# Fitting a minibinder around a target tryptophan

A tryptophan on one of the target's helices is the landmark of this site, and the starting binder surrounds it with nonpolar side chains. The target is a methylated-DNA-[protein]-cysteine S-methyltransferase DNA binding domain-containing protein from the Terrabacteria group, possibly just one domain of it. All structures and outcomes here are computed rather than measured.

Target: MTNCIFLIPSFVRPARLVRRVRYVRGWRLFVARVHALVCAVPKGRVVTYGQIARLAGRPRAAREVGWIAHAGGDGIPWQRVVNRTGGLASGYSGGRTGHRRALARDGVRAGSEDRVDLSAYQWWPDHQTARCLGLPQEAMAALAAPANRVRQAAGRRR

Starting 65-residue binder: QSAEYRELFLLLMFELFQVIQEARKSIKDEEEFNEKKKEIAREFLKEQGAEEFTEDIIAVLMSDY

Predicted starting complex, target first:
Amino acid sequence: MTNCIFLIPSFVRPARLVRRVRYVRGWRLFVARVHALVCAVPKGRVVTYGQIARLAGRPRAAREVGWIAHAGGDGIPWQRVVNRTGGLASGYSGGRTGHRRALARDGVRAGSEDRVDLSAYQWWPDHQTARCLGLPQEAMAALAAPANRVRQAAGRRR
Amino acid sequence: QSAEYRELFLLLMFELFQVIQEARKSIKDEEEFNEKKKEIAREFLKEQGAEEFTEDIIAVLMSDY
Repeated sequence: MTNCIFLIPSFVRPARLVRRVRYVRGWRLFVARVHALVCAVPKGRVVTYGQIARLAGRPRAAREVGWIAHAGGDGIPWQRVVNRTGGLASGYSGGRTGHRRALARDGVRAGSEDRVDLSAYQWWPDHQTARCLGLPQEAMAALAAPANRVRQAAGRRR
Repeated sequence: QSAEYRELFLLLMFELFQVIQEARKSIKDEEEFNEKKKEIAREFLKEQGAEEFTEDIIAVLMSDY
């Protein structure tokens, strides 16, 4: 409703603004879920862009999570988000070096290849945390299903 | 960055990506497509009067997730 009026410059004021307001509203829930999920990642743990996208209800939207991370946000621990192979972000403040330093402050050590060992550090919410975050049913189903990441992640069977 | 900048950045990204995905249909070579993405982004941002976002948007388009 009102947020798009203050964010859209004059080049989008006509009828396209009405459709863009609806489109931006469609993404607001996703963005809010991404923010909430990243804020829930414990210090000393990491998640991937694709993992967050799936949990937030858009399993093919890893790039969009990356865009949201690049856009930033006060108090959101974006250092805890890495790519699908544990790689650090060149677009993080201060580049990969800055990302490595931020992770080090969390107690997460990247290897010499600027990669975090996902088998050691990757975090998945438990079912109660996912429920408290209001995650969509697809995310709840993904947490229940057996998968390779369950063998790698710290035990979600309890 | 301000909340206003952040939201406009995302709006521009969502719109730009639609244009880029259309070009993907006619370009199969990965290196050619990567150069085309940058060209499309520059033209799109010029048309939108949003060239101040160019460096940020191109950096994100070239990132691996």

That tryptophan is target W67. Binder F9, L10, M13, F14 and F17 meet it from helix 1, and V60 from helix 3. At the binder's tail, D64 hydrogen-bonds to target N83, while Y65 rests against target Y49, R63 and G66. Each mutant is built on the running best and compared with it.

## Mutant 1: S63E

S63E seems to help predicted binding and is carried forward. The serine, in the binder's tail, only grazes target S90. Glutamate lies against target A89 and hydrogen-bonds to the S90 side chain and the backbone of S90 and G91. The pose shifts, and binder D64 adds a backbone hydrogen bond to target N83. The longer side chain probably brings its carboxylate within reach of donors in this target loop.

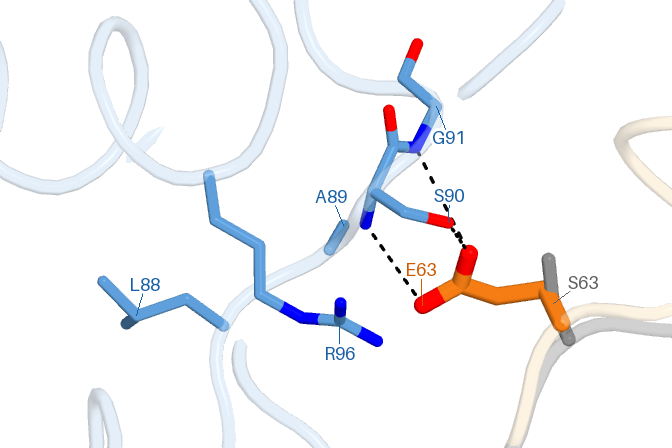
S63E beside target A89, S90 and G91, with the old side chain gray, the new one orange and target residues blue. Here and below, any dashes link polar atoms that lie close in one sampled model; the text counts only contacts that most of the models share.

## Mutant 2: M13Y

Under M13Y, predicted affinity drops sharply, so methionine stays. Both side chains touch target W67 from helix 1, and tyrosine even hydrogen-bonds to it. However, the binder shifts, and despite new contacts elsewhere, its F17 loses target R63. A flexible methionine may fit beside W67 in a way that a rigid ring cannot.

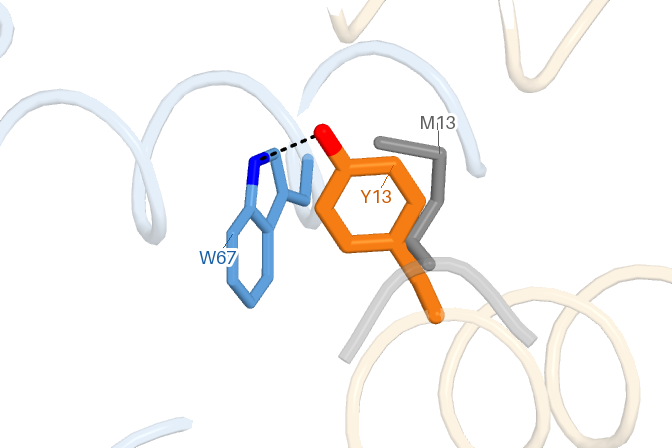
M13Y beside target W67.

## Mutant 3: R6E

The model estimates that R6E leaves binding about the same, and the running best stands. The pose moves, but either side chain reaches target A71 from the start of helix 1. Since reversing the charge is tolerated, this contact probably owes little to electrostatics.

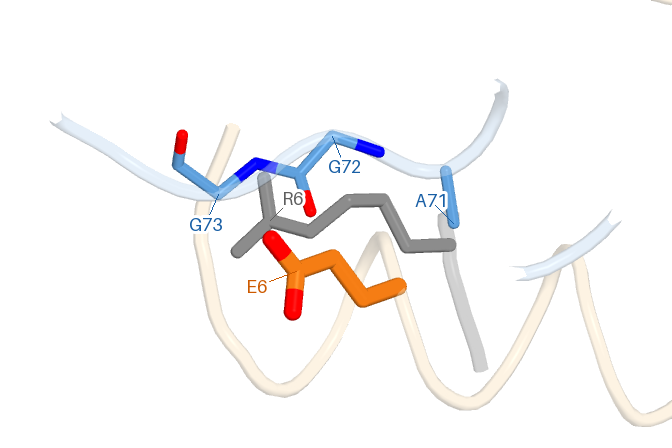
R6E with target A71, G72 and G73.

## Mutant 4: Y65D

Y65D seems to diminish predicted affinity and is dropped. The binder's terminal tyrosine lies against target Y49, R63 and G66, with a backbone-to-backbone hydrogen bond to target R84. Aspartate holds none of these, presumably because it is too short and polar to replace the ring. In the shifted pose, binder F9 also loses target W67 and A71.

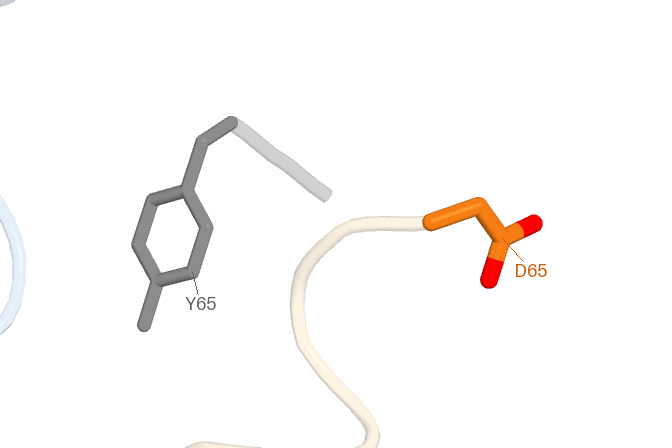
Y65D with the old binder laid onto the new pose and no target residue close enough to draw.

## Mutant 5: F17W

The F17W form is predicted to grip the target more tightly and becomes the running best. This helix 1 position keeps the same partners, target R63 and W67, while binder D56 gains contact with target H70. The larger indole plausibly covers more of the arginine and tryptophan, both good partners for an aromatic face.

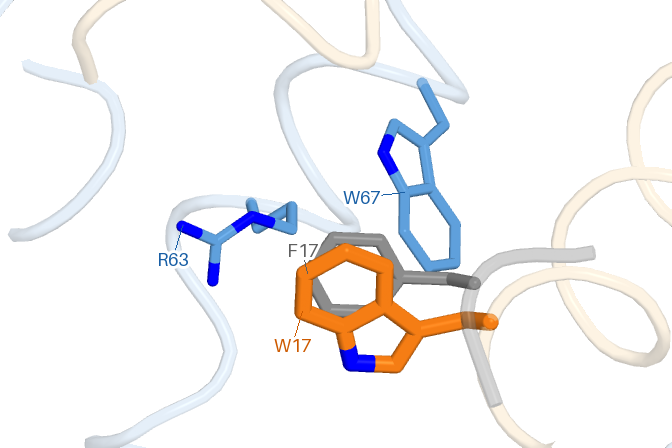
F17W with target R63 and W67.

## Mutant 6: L8G

L8G seems not to matter for predicted binding, and leucine stays. Glycine gives up this helix 1 position's contact with target F11, and as the pose shifts, binder D56 comes off target H70. Neither contact appears essential here.

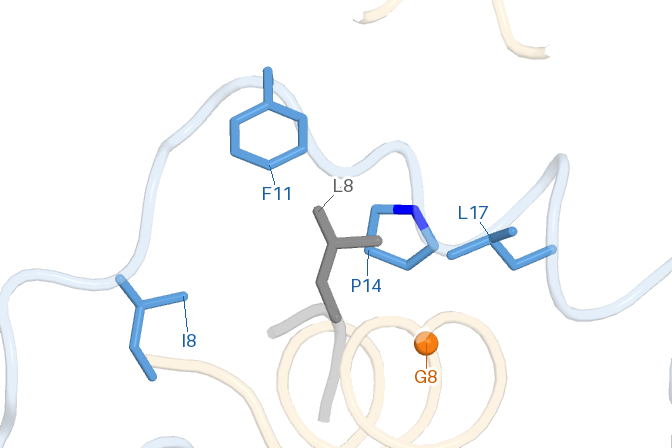
L8G near target I8, F11, P14 and L17.

## Mutant 7: F14E

Under F14E, computed affinity holds steady, and the change is not kept. Phenylalanine on helix 1 touches target W27, E64 and W67. In a shifted pose, glutamate loses that packing and sits near the like charge of target E64. You would expect a penalty, and the contacts do not explain its absence.

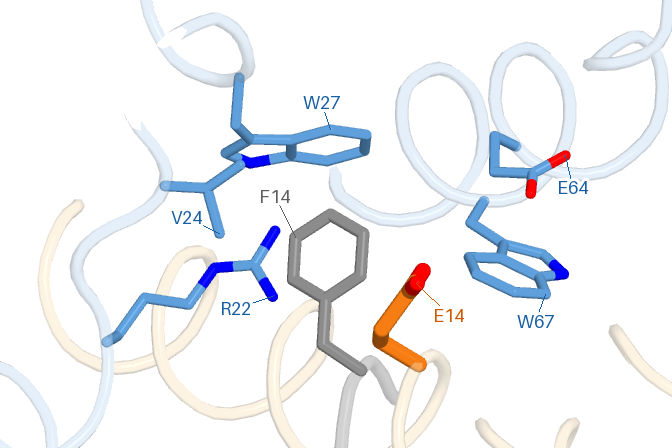
F14E with target W27, E64 and W67.

## Mutant 8: A59G

By the model's estimate, A59G makes little difference to binding, so alanine remains. Neither residue has a lasting target contact from this spot on helix 3. The salt bridge between binder D64 and target R84 disappears at no evident cost.

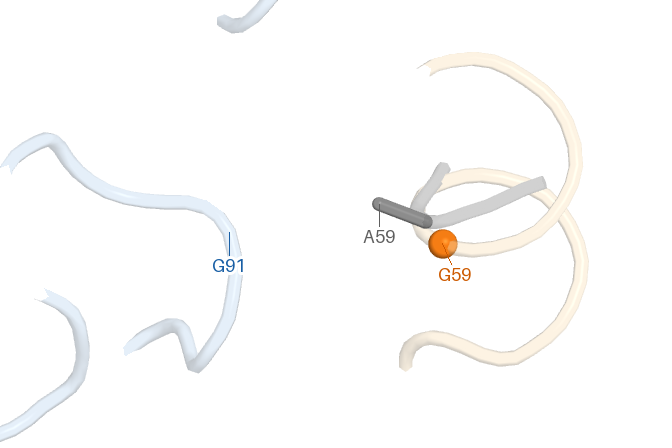
A59G near target G91.

## Mutant 9: R6A

R6A seems to leave predicted affinity intact, and the running best is unchanged. Arginine here runs along target A71, G72 and G73, whereas alanine touches only A71. Binder D64 again loses its salt bridge to target R84. Both that bridge and the arginine's reach look dispensable.

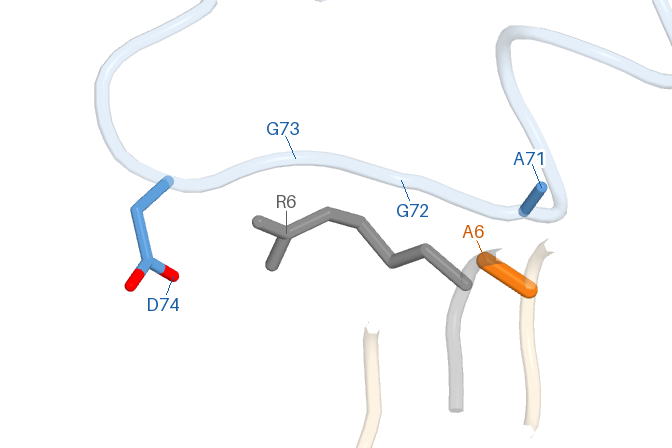
R6A with target A71, G72, G73 and D74.

## Mutant 10: I57V and A59V

The form with I57V and A59V is predicted to hold the target more tightly, and both changes are carried forward. Both lie on helix 3, where position 57 has no stable target contact before or after, and V59 only brushes target H70 and G91. These contacts hardly explain the gain. The helix may settle differently, but neither change can be credited alone.

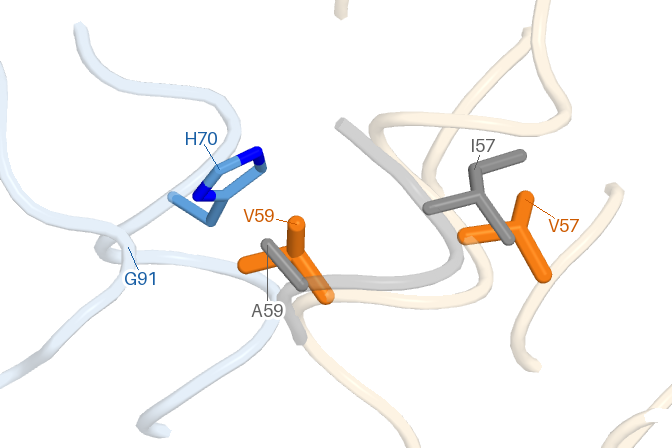
I57V and A59V, with target H70 and G91.

## Mutant 11: M13N and E15W

M13N with E15W seems to hurt predicted binding badly, and both are discarded. Beforehand, binder M13 leans on target W67, while its helix 1 neighbor E15 has no persistent partner. Afterward, the binder cannot be placed reliably, so there are no new contacts to interpret. Putting a short polar residue beside W67 is a plausible cause, but the bulky new tryptophan could also contribute.

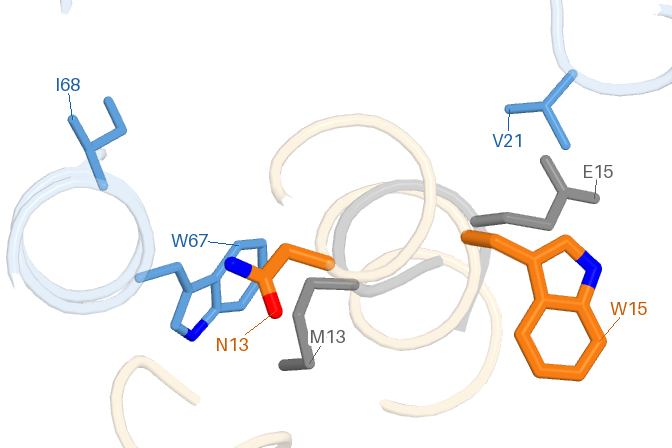
M13N and E15W laid onto the earlier design's pose, with target V21, W67 and I68.

## Mutant 12: I20V

Under I20V, modelled affinity stays level, and isoleucine is retained. Neither side chain engages the target from this part of helix 1. Hydrogen bonds from binder E63 to the target G91 backbone and from binder D64 to target N83 drop out, suggesting that the tail can spare some of its polar contacts.

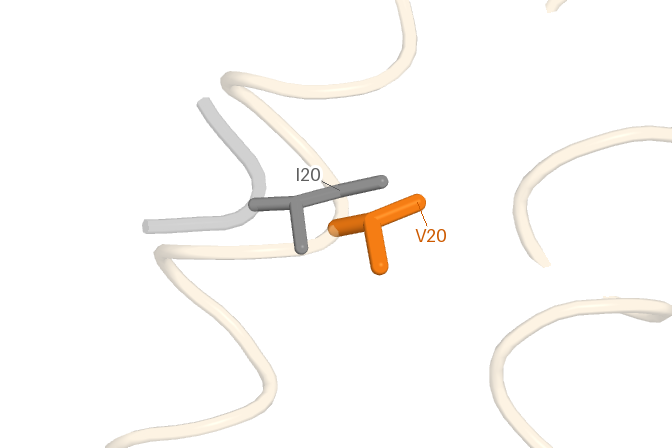
I20V, with no target residue close enough to draw.

## Mutant 13: R6L

The model estimates that R6L weakens binding, so arginine stays. Arginine rests on target A71 and G72, while leucine only skims target V31, H35 and A71. The binder shifts, gaining contacts with target V24, but its L10 leaves target A71, and hydrogen bonds to target H70 and N83 are lost. Since glutamate and alanine are tolerated, the likely problem is the branched leucine favoring a poorer pose.

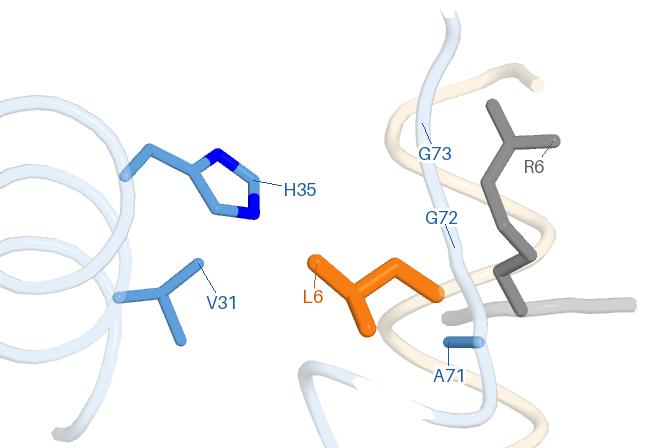
R6L with target V31, H35, A71 and G72.

## Mutant 14: E15D

E15D appears to preserve predicted affinity and is not adopted. Binder E15 forms a salt bridge with target R20 in the starting design but has no steady partner in the running best. Aspartate keeps the charge and makes only glancing contact with target R20 and Y23, consistent with a peripheral position.

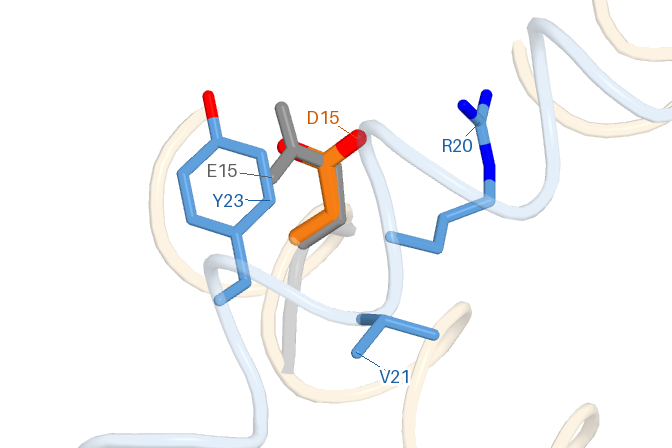
E15D near target R20, V21 and Y23.

## Mutant 15: D56E and E63S

The form with D56E and E63S is predicted to grip less tightly, and neither change is kept. On helix 3, glutamate preserves the aspartate's packing and hydrogen bond with target H70. In the tail, serine gives up the contact with target A89 and the hydrogen bonds to S90 and G91. Because this reverses mutant 1, E63S is the likelier cause, although D56E is not tested alone.

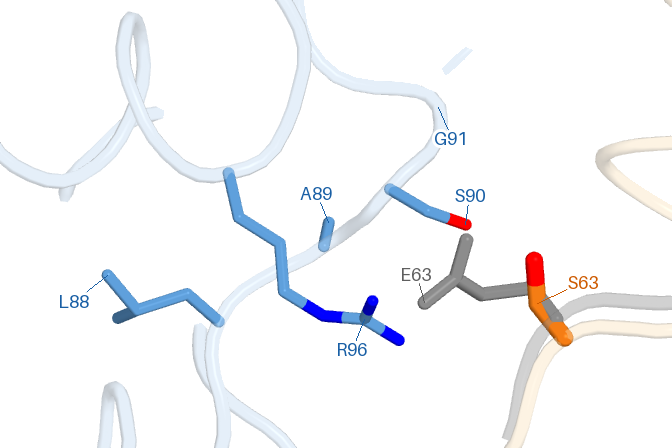
E63S beside target A89, S90 and G91.

## Mutant 16: Y65R

Y65R seems to hurt predicted binding, so tyrosine remains. Arginine keeps the contacts with target Y49 and G66 and the backbone bond to R84, but loses target R63. The pose shifts, with binder E63 gaining a salt bridge to target R96 and binder D64 losing a hydrogen bond to target N83. A neutral aromatic ring probably suits this patch better than either charged replacement.

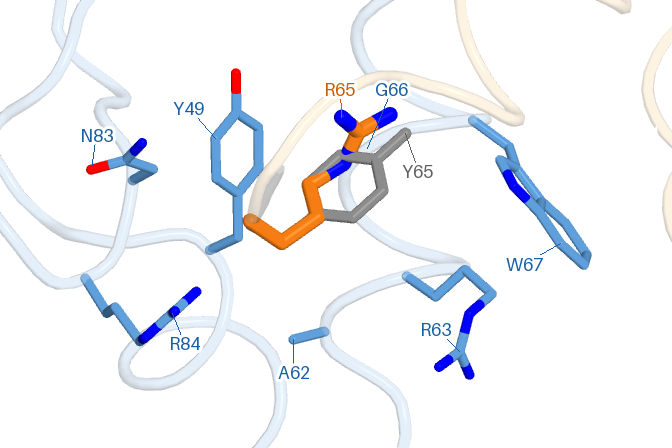
Y65R with target Y49, R63, G66, N83 and R84.

## Mutant 17: F14I

Under F14I, predicted affinity is essentially unchanged, and phenylalanine stays. Isoleucine keeps contact with target W27 and trades target E64 and W67 for Y23. Together with F14E, this suggests a tolerant position despite its place in the interface.

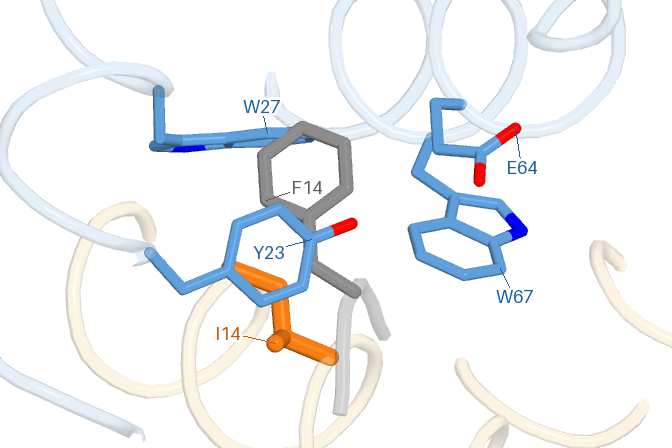
F14I with target Y23, W27, E64 and W67.

## The overall best design

The best design is mutant 10, carrying S63E, F17W, I57V and A59V. It is predicted to bind far better than the start, and its interface is modelled with confidence.

Final sequence: QSAEYRELFLLLMFELWQVIQEARKSIKDEEEFNEKKKEIAREFLKEQGAEEFTEDVIVVLMEDY

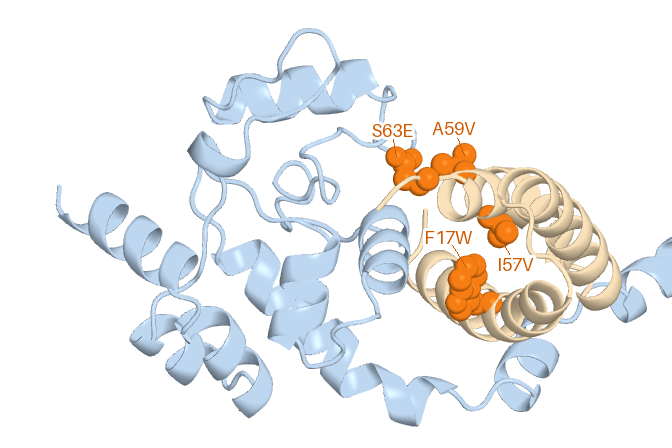
The final complex, with the target pale blue, the binder pale orange and side chains that differ from the start as orange spheres.

## What this target wants from a binder

The predictions favor a nonpolar face around target W67, built from binder F9, L10, M13, W17 and V60. Position 17 does better with a broad tryptophan against target R63 and W67, while position 13 does best with flexible methionine among the residues tried. Binder F9, L10 and V60 are never varied, so their role is inferred from contacts alone.

In the binder's tail, the predictions favor glutamate at 63, long enough to hydrogen-bond to target S90 and G91, and tyrosine at 65 against target Y49, R63 and G66. On helix 3, an acidic residue at 56 pairs with target H70, and valines at 57 and 59 are favored as a pair.

Binder positions 8, 14, 15 and 20 tolerate the single changes tried, and position 6 accepts arginine, glutamate or alanine. The predictions argue against leucine at 6, tyrosine at 13, M13N combined with E15W, serine at 63, and aspartate or arginine at 65.